# Side-chain changes in a minibinder against a LysR substrate binding domain

The target is a LysR substrate binding domain-containing protein from Pseudomonadota.

Target sequence: MVAVPLTKEEREVVVATPGYFKVHGTPRHPRELVHHRCIGWRSSPSAAPYRWEFEEDGITFDVAVEPQITTNDLHLMVRTALAGGGITFAFEESFRPYIDRGELITALDDYLPPFPGFFLYFPNRRNMAPKLRALIDHVRANRLTQL

Starting binder sequence: SSAAQKRLEKNLEQMKAFLKEKVRAGELTKRELRRANFAPHFAAAQVAIFLAEQFKEDPDFTLDDGIAMVAALADVDTPGAFFDSLLDELDAED

Predicted starting complex, target first:
């Protein structure tokens, strides 16, 4: 059997600027997020905001953060967080350069374990149709343009 | 064209049924579907998994059909309509 990765192992992170956390405190448990300014994501004005989900002792739960600002634009979420606008929640990759430079810092990491990527499994490499390979390559390029 | 639009709608409905079956079988979670709504690369991954199965079953299915599905699910103007509808239907079954 051959496994072709479609996505990598990833994690979601809670982030804000060091200045935001200095003024408002760094949450020590996900339920404390209800006391913070949160920048949320929603697919449309009528959709519910994306759920902020966490794990404690292997049990998944969510927090009703009631975001003060929501958007469908991940770039705007990043820029709002960088401006000190509050705490936001997204895939770590969306924040990677800013985390690496210390412009954003993570919180609640112990409640956000990484999750595995998706794979395609084949009996052998000869069974991958050329049009499926082309679609996989397109999927990988689309992921890059999103970031 | 109208024919291309009808094919896209048919393919997306088949994908919805496919994803529901994966959730019922415990092979995919509602949490993973919410992530696909949030992160287009997860949505595209689900398209690729569906299409690996569909290429076996539909000899007329083309690469352009698959690309159109990925584009429809990654459309920033209506990014969540497919997965929102799917999650609503799954929630109604609970």
């Amino acid at each position: 059997m051959v496994a072709v990765p479609l996505t990598k192992e990833e994690r979601e992170v809670v982030v804000a600027t060091p200045g935001y956390f200095k003024v408002h405190g760094t949450p020590r448990h996900p339920r404390e997020l209800v006391h913070h300014r949160c920048i949320g994501w929603r697919s449309s004005p009528s959709a519910a905001p994306y759920r902020w989900e966490f794990e404690e002792d292997g049990i998944t739960f969510d927090v009703a953060v009631e975001p003060q600002i929501t958007t469908n634009d991940l770039h705007l979420m990043v820029r709002t967080a960088l401006a000190g606008g509050g705490i936001t929640f997204a895939f770590e990759e969306s924040f990677r350069p800013y985390i690496d430079r210390g412009e954003l810092i993570t919180a609640l990491d112990d409640y956000l374990p990484p999750f595995p990527g998706f794979f395609l499994y084949f009996p052998n490499r000869r069974n991958m149709a050329p049009k499926l390979r082309a679609l996989i390559d397109h999927v990988r390029a689309n992921r890059l343009t999103q970031l | 064209s109208s024919a291309a639009q009808k094919r896209l709608e048919k393919n997306l409905e088949q994908m919805k049924a496919f994803l529901k079956e994966k959730v019922r079988a415990g092979e995919l979670t509602k949490r993973e579907l919410r992530r696909a709504n949030f992160a287009p690369h997860f949505a595209a991954a689900q398209v690729a998994i569906f299409l690996a199965e569909q290429f076996k079953e539909d000899p007329d299915f083309t690469l352009d059909d698959g690309i159109a599905m990925v584009a429809a699910l990654a459309d920033v103007d209506t990014p969540g309509a497919f997965f929102d509808s799917l999650l609503d239907e799954l929630d109604a079954e609970d």

Every structure and binding outcome described here comes from computational prediction, not from measurement.

## The rim of the interface and the target's helical face

Does pairing N to W at position 37 with I to R at position 67 raise the binder's affinity? No, predicted affinity falls sharply, and the starting design remains the incumbent. Binder N37, in helix 2, only grazes target W41 and S43, while I67, in helix 4, rests on target H138. The mutant cannot be placed reliably on the target. Tryptophan may crowd its site, or arginine may spoil a nonpolar contact, but neither can be blamed alone.

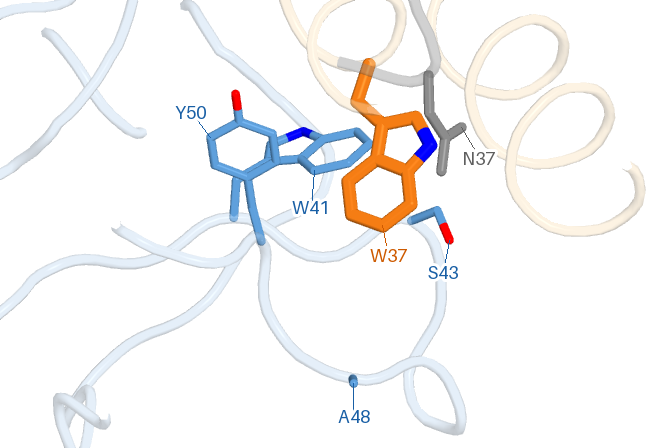
N to W at position 37 near target W41, S43 and Y50, with the old side chain gray, the new one orange and target residues blue. Each close-up shows one of several predicted models, with close polar atoms joined by dashes; only those that persist from model to model count as bonds in the text.

Does the mutant with V to T at position 76 outperform the incumbent at binding? No, they are predicted to perform alike, and valine stays. Binder V76, in helix 5, brushes target N72. Threonine, similar in shape but polar, finds no lasting partner, so little seems to be at stake in this exchange.

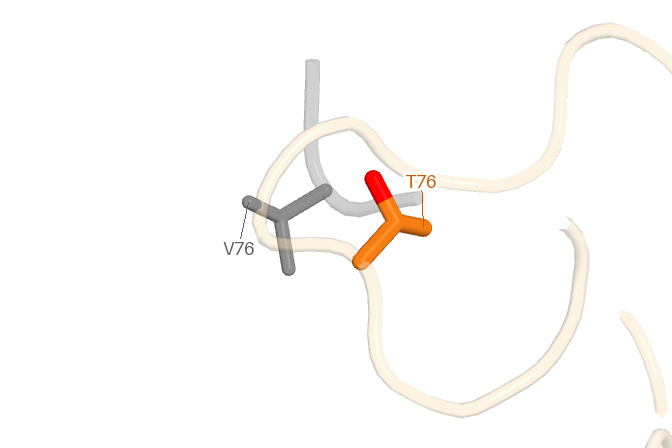
V to T at position 76, with no target residue near enough to draw.

Is A to L at position 48 positive, negative or null for affinity? Strongly positive, the prediction says, and this mutant becomes the incumbent. Binder A48, in helix 3, reaches only target L6. Leucine keeps that contact and extends to L135, I136 and V139 on a target helix, while binder V70 also settles against target V139. The likely explanation is that the longer, branched side chain fills a hydrophobic space that alanine leaves open, shielding it from water.

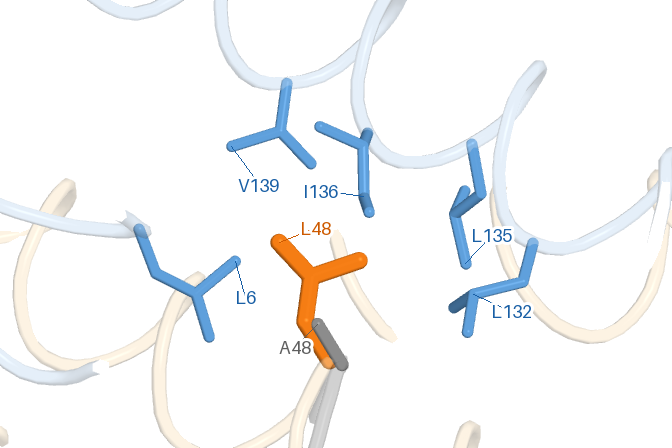
A to L at position 48, among target L6, L132, L135, I136 and V139.

## The aromatic patch and its surroundings

Is F to L at position 42 a gain-of-affinity change? No, computed affinity is essentially unchanged, and the incumbent stands. Binder F42, in helix 3, lies against target T7, F91, F115 and F118. Leucine lets go of F115 but holds the rest, suggesting that a smaller hydrophobic side chain can do the ring's work.

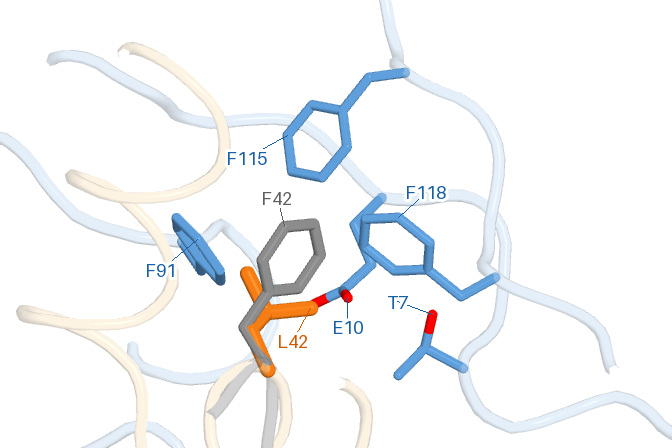
F to L at position 42, beside target T7, F91, F115 and F118.

Does R to Y at position 31 give a mutant that outperforms the incumbent? No, it underperforms in predicted binding and is dropped. Binder R31, in helix 2, touches target E53 and T60 and hydrogen-bonds to the E53 backbone. Tyrosine touches both but bonds to target D62 instead, and binder L28 loses target F118. The new hydrogen bond apparently does not repay the loss of the old one and of a positive charge beside acidic residues.

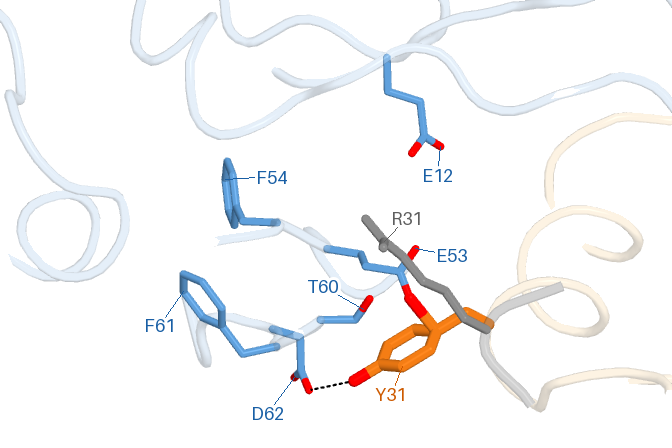
R to Y at position 31, with target E53, T60 and D62.

How does A to L at position 44 rate for affinity? Most likely null, by prediction, so alanine stays. In binder helix 3, leucine turns a glancing approach to target V139 into real packing. However, binder L48 loses target I136 and V139, so the two leucines may be competing for the same surface.

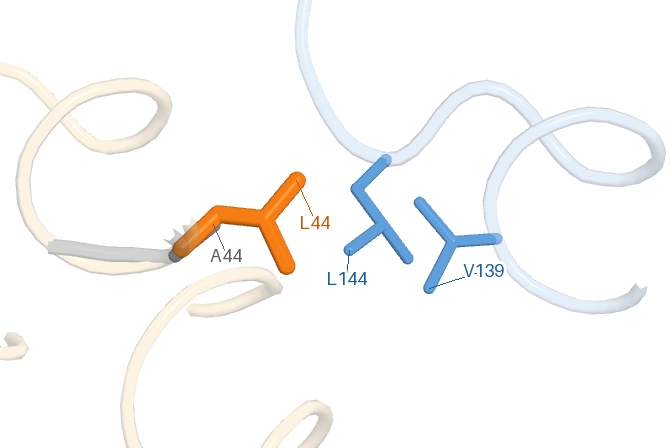
A to L at position 44, near target V139 and L144.

Is there an affinity gain from F to L at position 42 together with P to R at position 79? Yes, predicted affinity improves, and both changes enter the incumbent. Binder L42 keeps target T7 and F91 but gives up F115 and F118. In helix 5, binder P79 lies on target W41 and S43; arginine makes no stable contact, and binder V76 now meets target W41 and N72.

Because the leucine alone is neutral, the gain probably involves position 79, by itself or in combination. Removing proline may let the helix settle differently, although the contacts do not establish a cause.

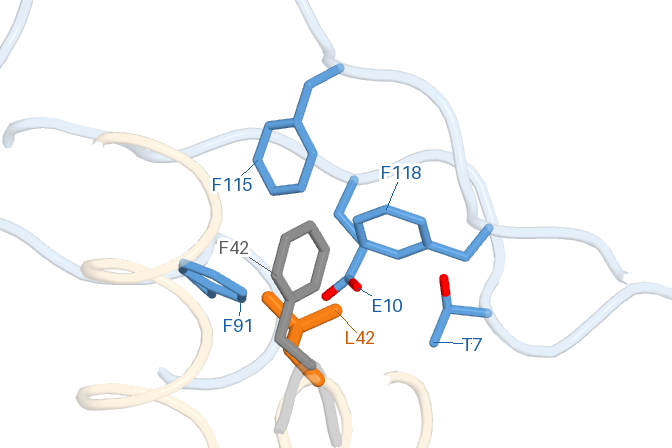
F to L at position 42 in the paired mutant, with target T7, F91, F115 and F118.

Does the mutant combining F to W at position 38 and P to E at position 59 outperform the incumbent? No, their modelled binding is similar, and neither change is kept. In binder helix 2, tryptophan meets the same target residues as phenylalanine: W41, Y50, L74, A90 and F91. The larger ring thus fits without finding new partners. Binder loop position 59 only skims target K131 in either form, and glutamate makes no salt bridge to it.

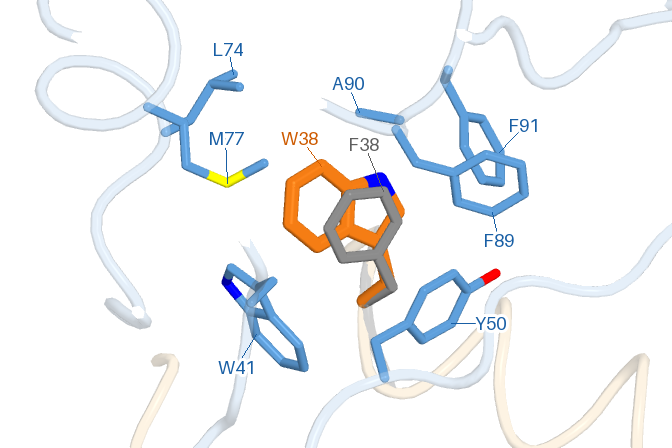
F to W at position 38, surrounded by target W41, Y50, L74, A90 and F91.

Would you rate E to A at position 32 as positive, negative or null? Null for predicted affinity, and glutamate remains. Binder E32, in helix 2, leans on target F118, which alanine scarcely reaches. That contact appears to contribute little.

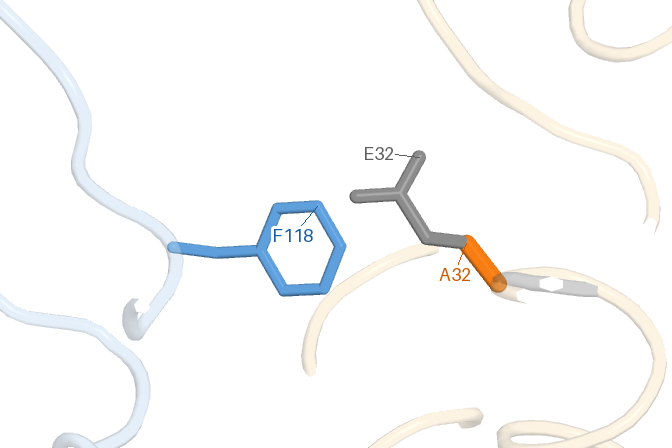
E to A at position 32, next to target F118.

Is F to R at position 38 a gain-of-affinity change? No, expected affinity is about the same, and the incumbent keeps phenylalanine. Arginine still lies along target W41, Y50, L74 and A90. It loses target F91 but adds a salt bridge to E12 and a hydrogen bond to the F89 backbone. Meanwhile, binder R31 loses its salt bridge to target E53. These gains and losses plausibly cancel, with arginine's long chain and flat tip standing in for the ring.

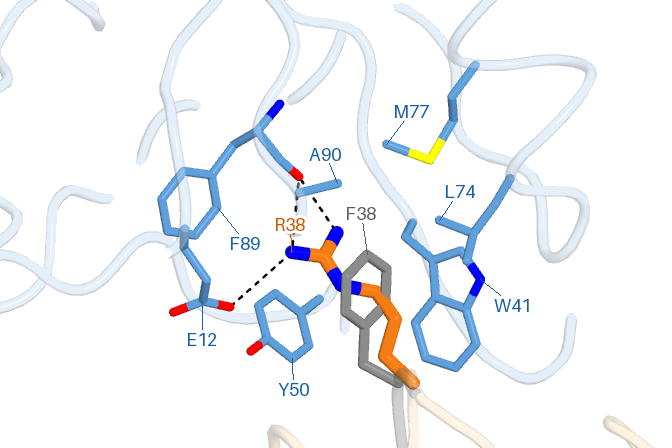
F to R at position 38, with target E12, W41, Y50, L74 and F89.

Does the mutant with H to T at position 41 and I to W at position 67 outperform the incumbent? No, it is predicted to bind less well, and both changes are discarded. Binder H41, in helix 3, hydrogen-bonds to target E10 and touches F91. Threonine trades these for target L144 and T145, bonding to the T145 backbone. Binder W67 keeps isoleucine's contact with target H138 and adds L135. Losing histidine's partners may be the cost, but so may tryptophan's bulk.

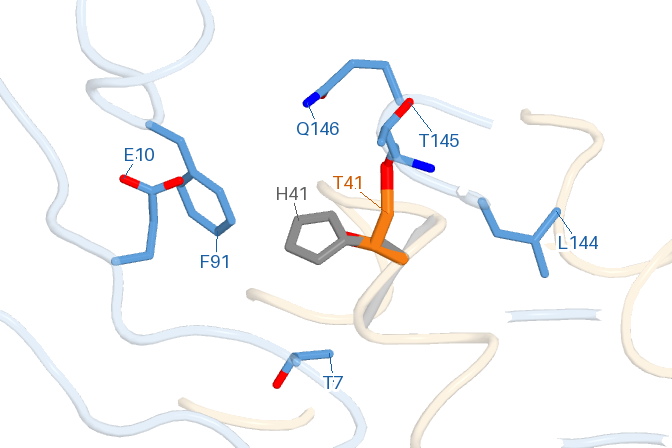
H to T at position 41, with target E10, F91, L144 and T145.

Taken together, are F to R at position 38 and V to P at position 76 positive, negative or null? Most likely null for computed affinity, so the incumbent holds. Binder R38 again gives up target F91 and engages E12 and the F89 backbone, while the bridge from binder R31 to target E53 again disappears. Proline loses valine's contacts with target W41 and N72. Since arginine alone is also neutral, those contacts seem dispensable here.

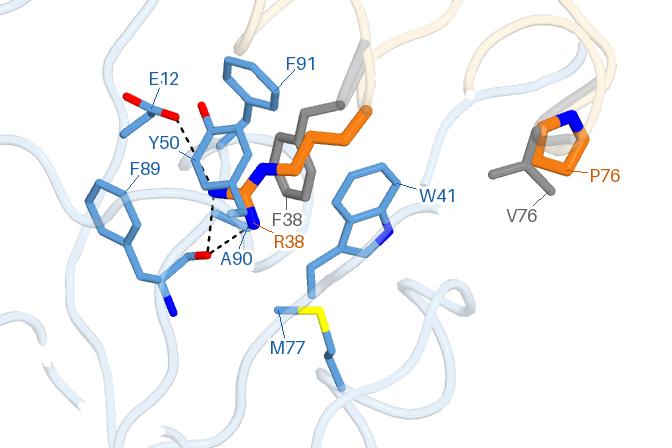
The mutant with F to R at position 38 and V to P at position 76, showing target E12, W41, Y50 and F89.

Does affinity rise with E to Q at position 32 plus A to D at position 39? No, it is predicted to stay level, and neither change is adopted. Binder Q32 lies against target F118 as glutamate does, and D39, in a binder loop, keeps alanine's contact with target F91. Binder H41 loses target E10 and F91 without an overall penalty, which cautions against treating its hydrogen bond as essential.

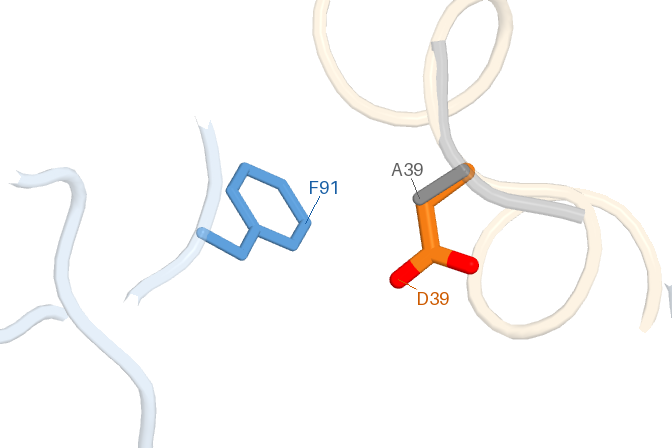
A to D at position 39, beside target F91.

Can the mutant with N to Q at position 37 outperform the incumbent? No, predicted binding is alike, and asparagine stays. Both amide side chains rest on target W41, and glutamine's extra length brings no new partner within reach.

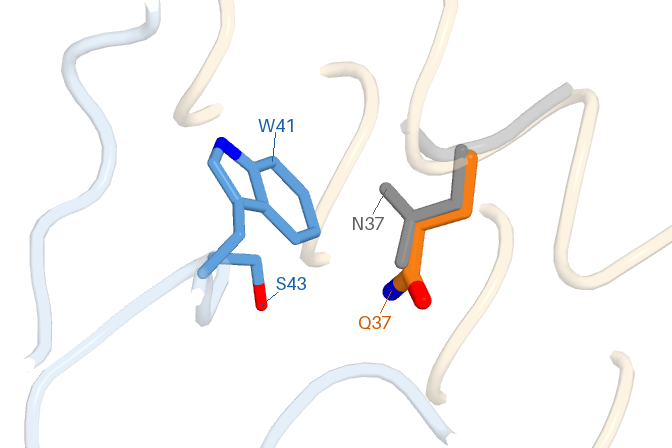
N to Q at position 37, near target W41 and S43.

## Along the target's C-terminal helical stretch

How do P to Y at position 40 and A to Y at position 45 rate as a pair? Negative for predicted affinity, and they are left behind. Both sit in binder helix 3, where the original residues make only light contact. Binder Y40 presses on target Q146, while Y45 meets target L6, T7 and V139 and hydrogen-bonds to the L6 backbone.

Elsewhere, binder L28 and E32 lose target F118, and binder L42 loses target T7. One or both rings may be pushing neighboring surfaces apart, so that local gains cost more than they bring.

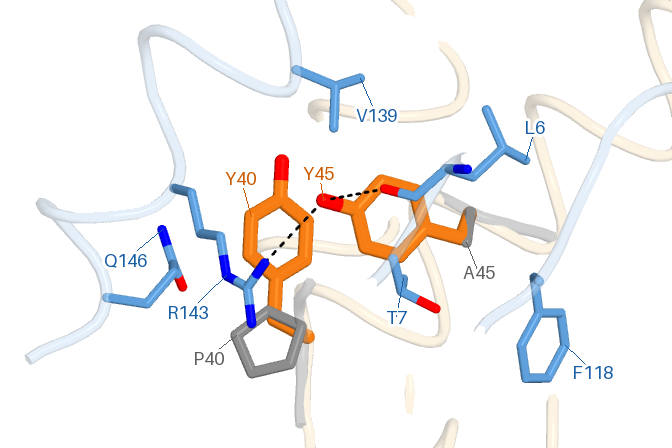
P to Y at position 40 and A to Y at position 45, with target L6, T7, F118, V139 and Q146.

Is T to W at position 62 a gain-of-affinity change? No, modelled affinity holds steady, and threonine is retained. Binder T62 sits in a loop at the fringe of target K131. Tryptophan makes no persistent contact there, so its large surface seems to go unused.

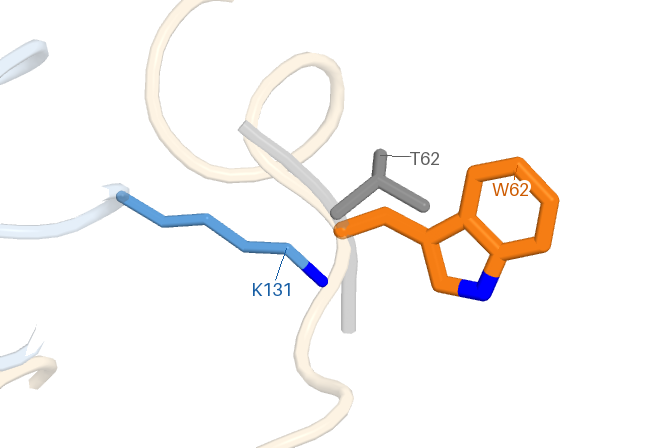
T to W at position 62, near target K131.

Does the mutant with L to A at position 51 outperform the incumbent? Yes, it is predicted to bind better and becomes the incumbent. Binder L51, in helix 3, sits against target L135, which alanine only just reaches. No new contact accounts for the improvement. One possibility is relief of crowding, since binder L48 and L63 also press on target L135.

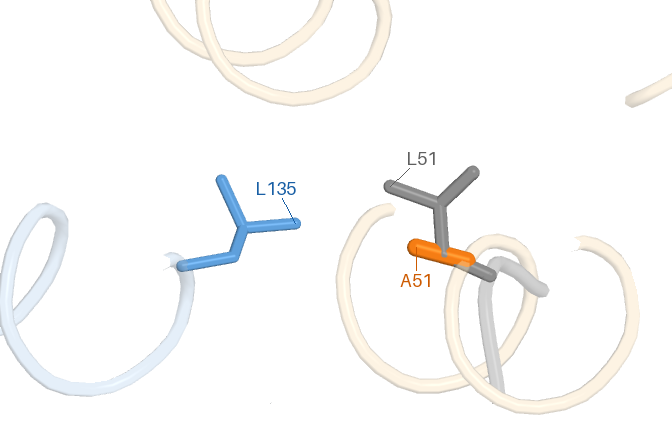
L to A at position 51, beside target L135.

## The interface as a whole

The best design overall carries F to L at position 42, A to L at position 48, L to A at position 51 and P to R at position 79. It is predicted to bind far better than the start, and its interface is modelled with confidence.

Final binder sequence: SSAAQKRLEKNLEQMKAFLKEKVRAGELTKRELRRANFAPHLAAAQVLIFAAEQFKEDPDFTLDDGIAMVAALADVDTRGAFFDSLLDELDAED

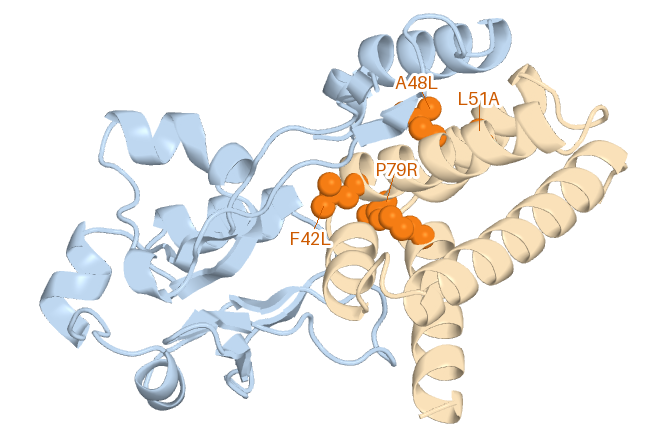
The final complex, with the target pale blue, the binder pale orange and side chains that differ from the start as orange spheres.

Above all, the predictions favor a hydrophobic side chain such as leucine at binder position 48, reaching target L6, L135, I136 and V139, together with a small residue at position 51. Binder I49, A52, F55, L63, I67 and V70 extend this nonpolar face, although their individual contributions are untested. Around the target's aromatic residues there is more freedom: binder position 42 accepts leucine or phenylalanine, and position 38 accepts phenylalanine, tryptophan or arginine, all large enough to reach target W41 and Y50.

Beside target E53, the predictions prefer arginine to tyrosine at binder position 31. Binder R34 and R35 continue this charge matching with salt bridges to target E53 and E12, respectively. At binder position 79, arginine is favored over proline when L42 is present, despite making no steady contact.

The predictions give no support to adding bulk for its own sake. Larger side chains bring nothing at binder positions 44 and 62, and the paired tyrosines at 40 and 45 do worse. Both mutants that replace binder I67 also do worse, each alongside another change, so keeping isoleucine against target H138 is the cautious choice.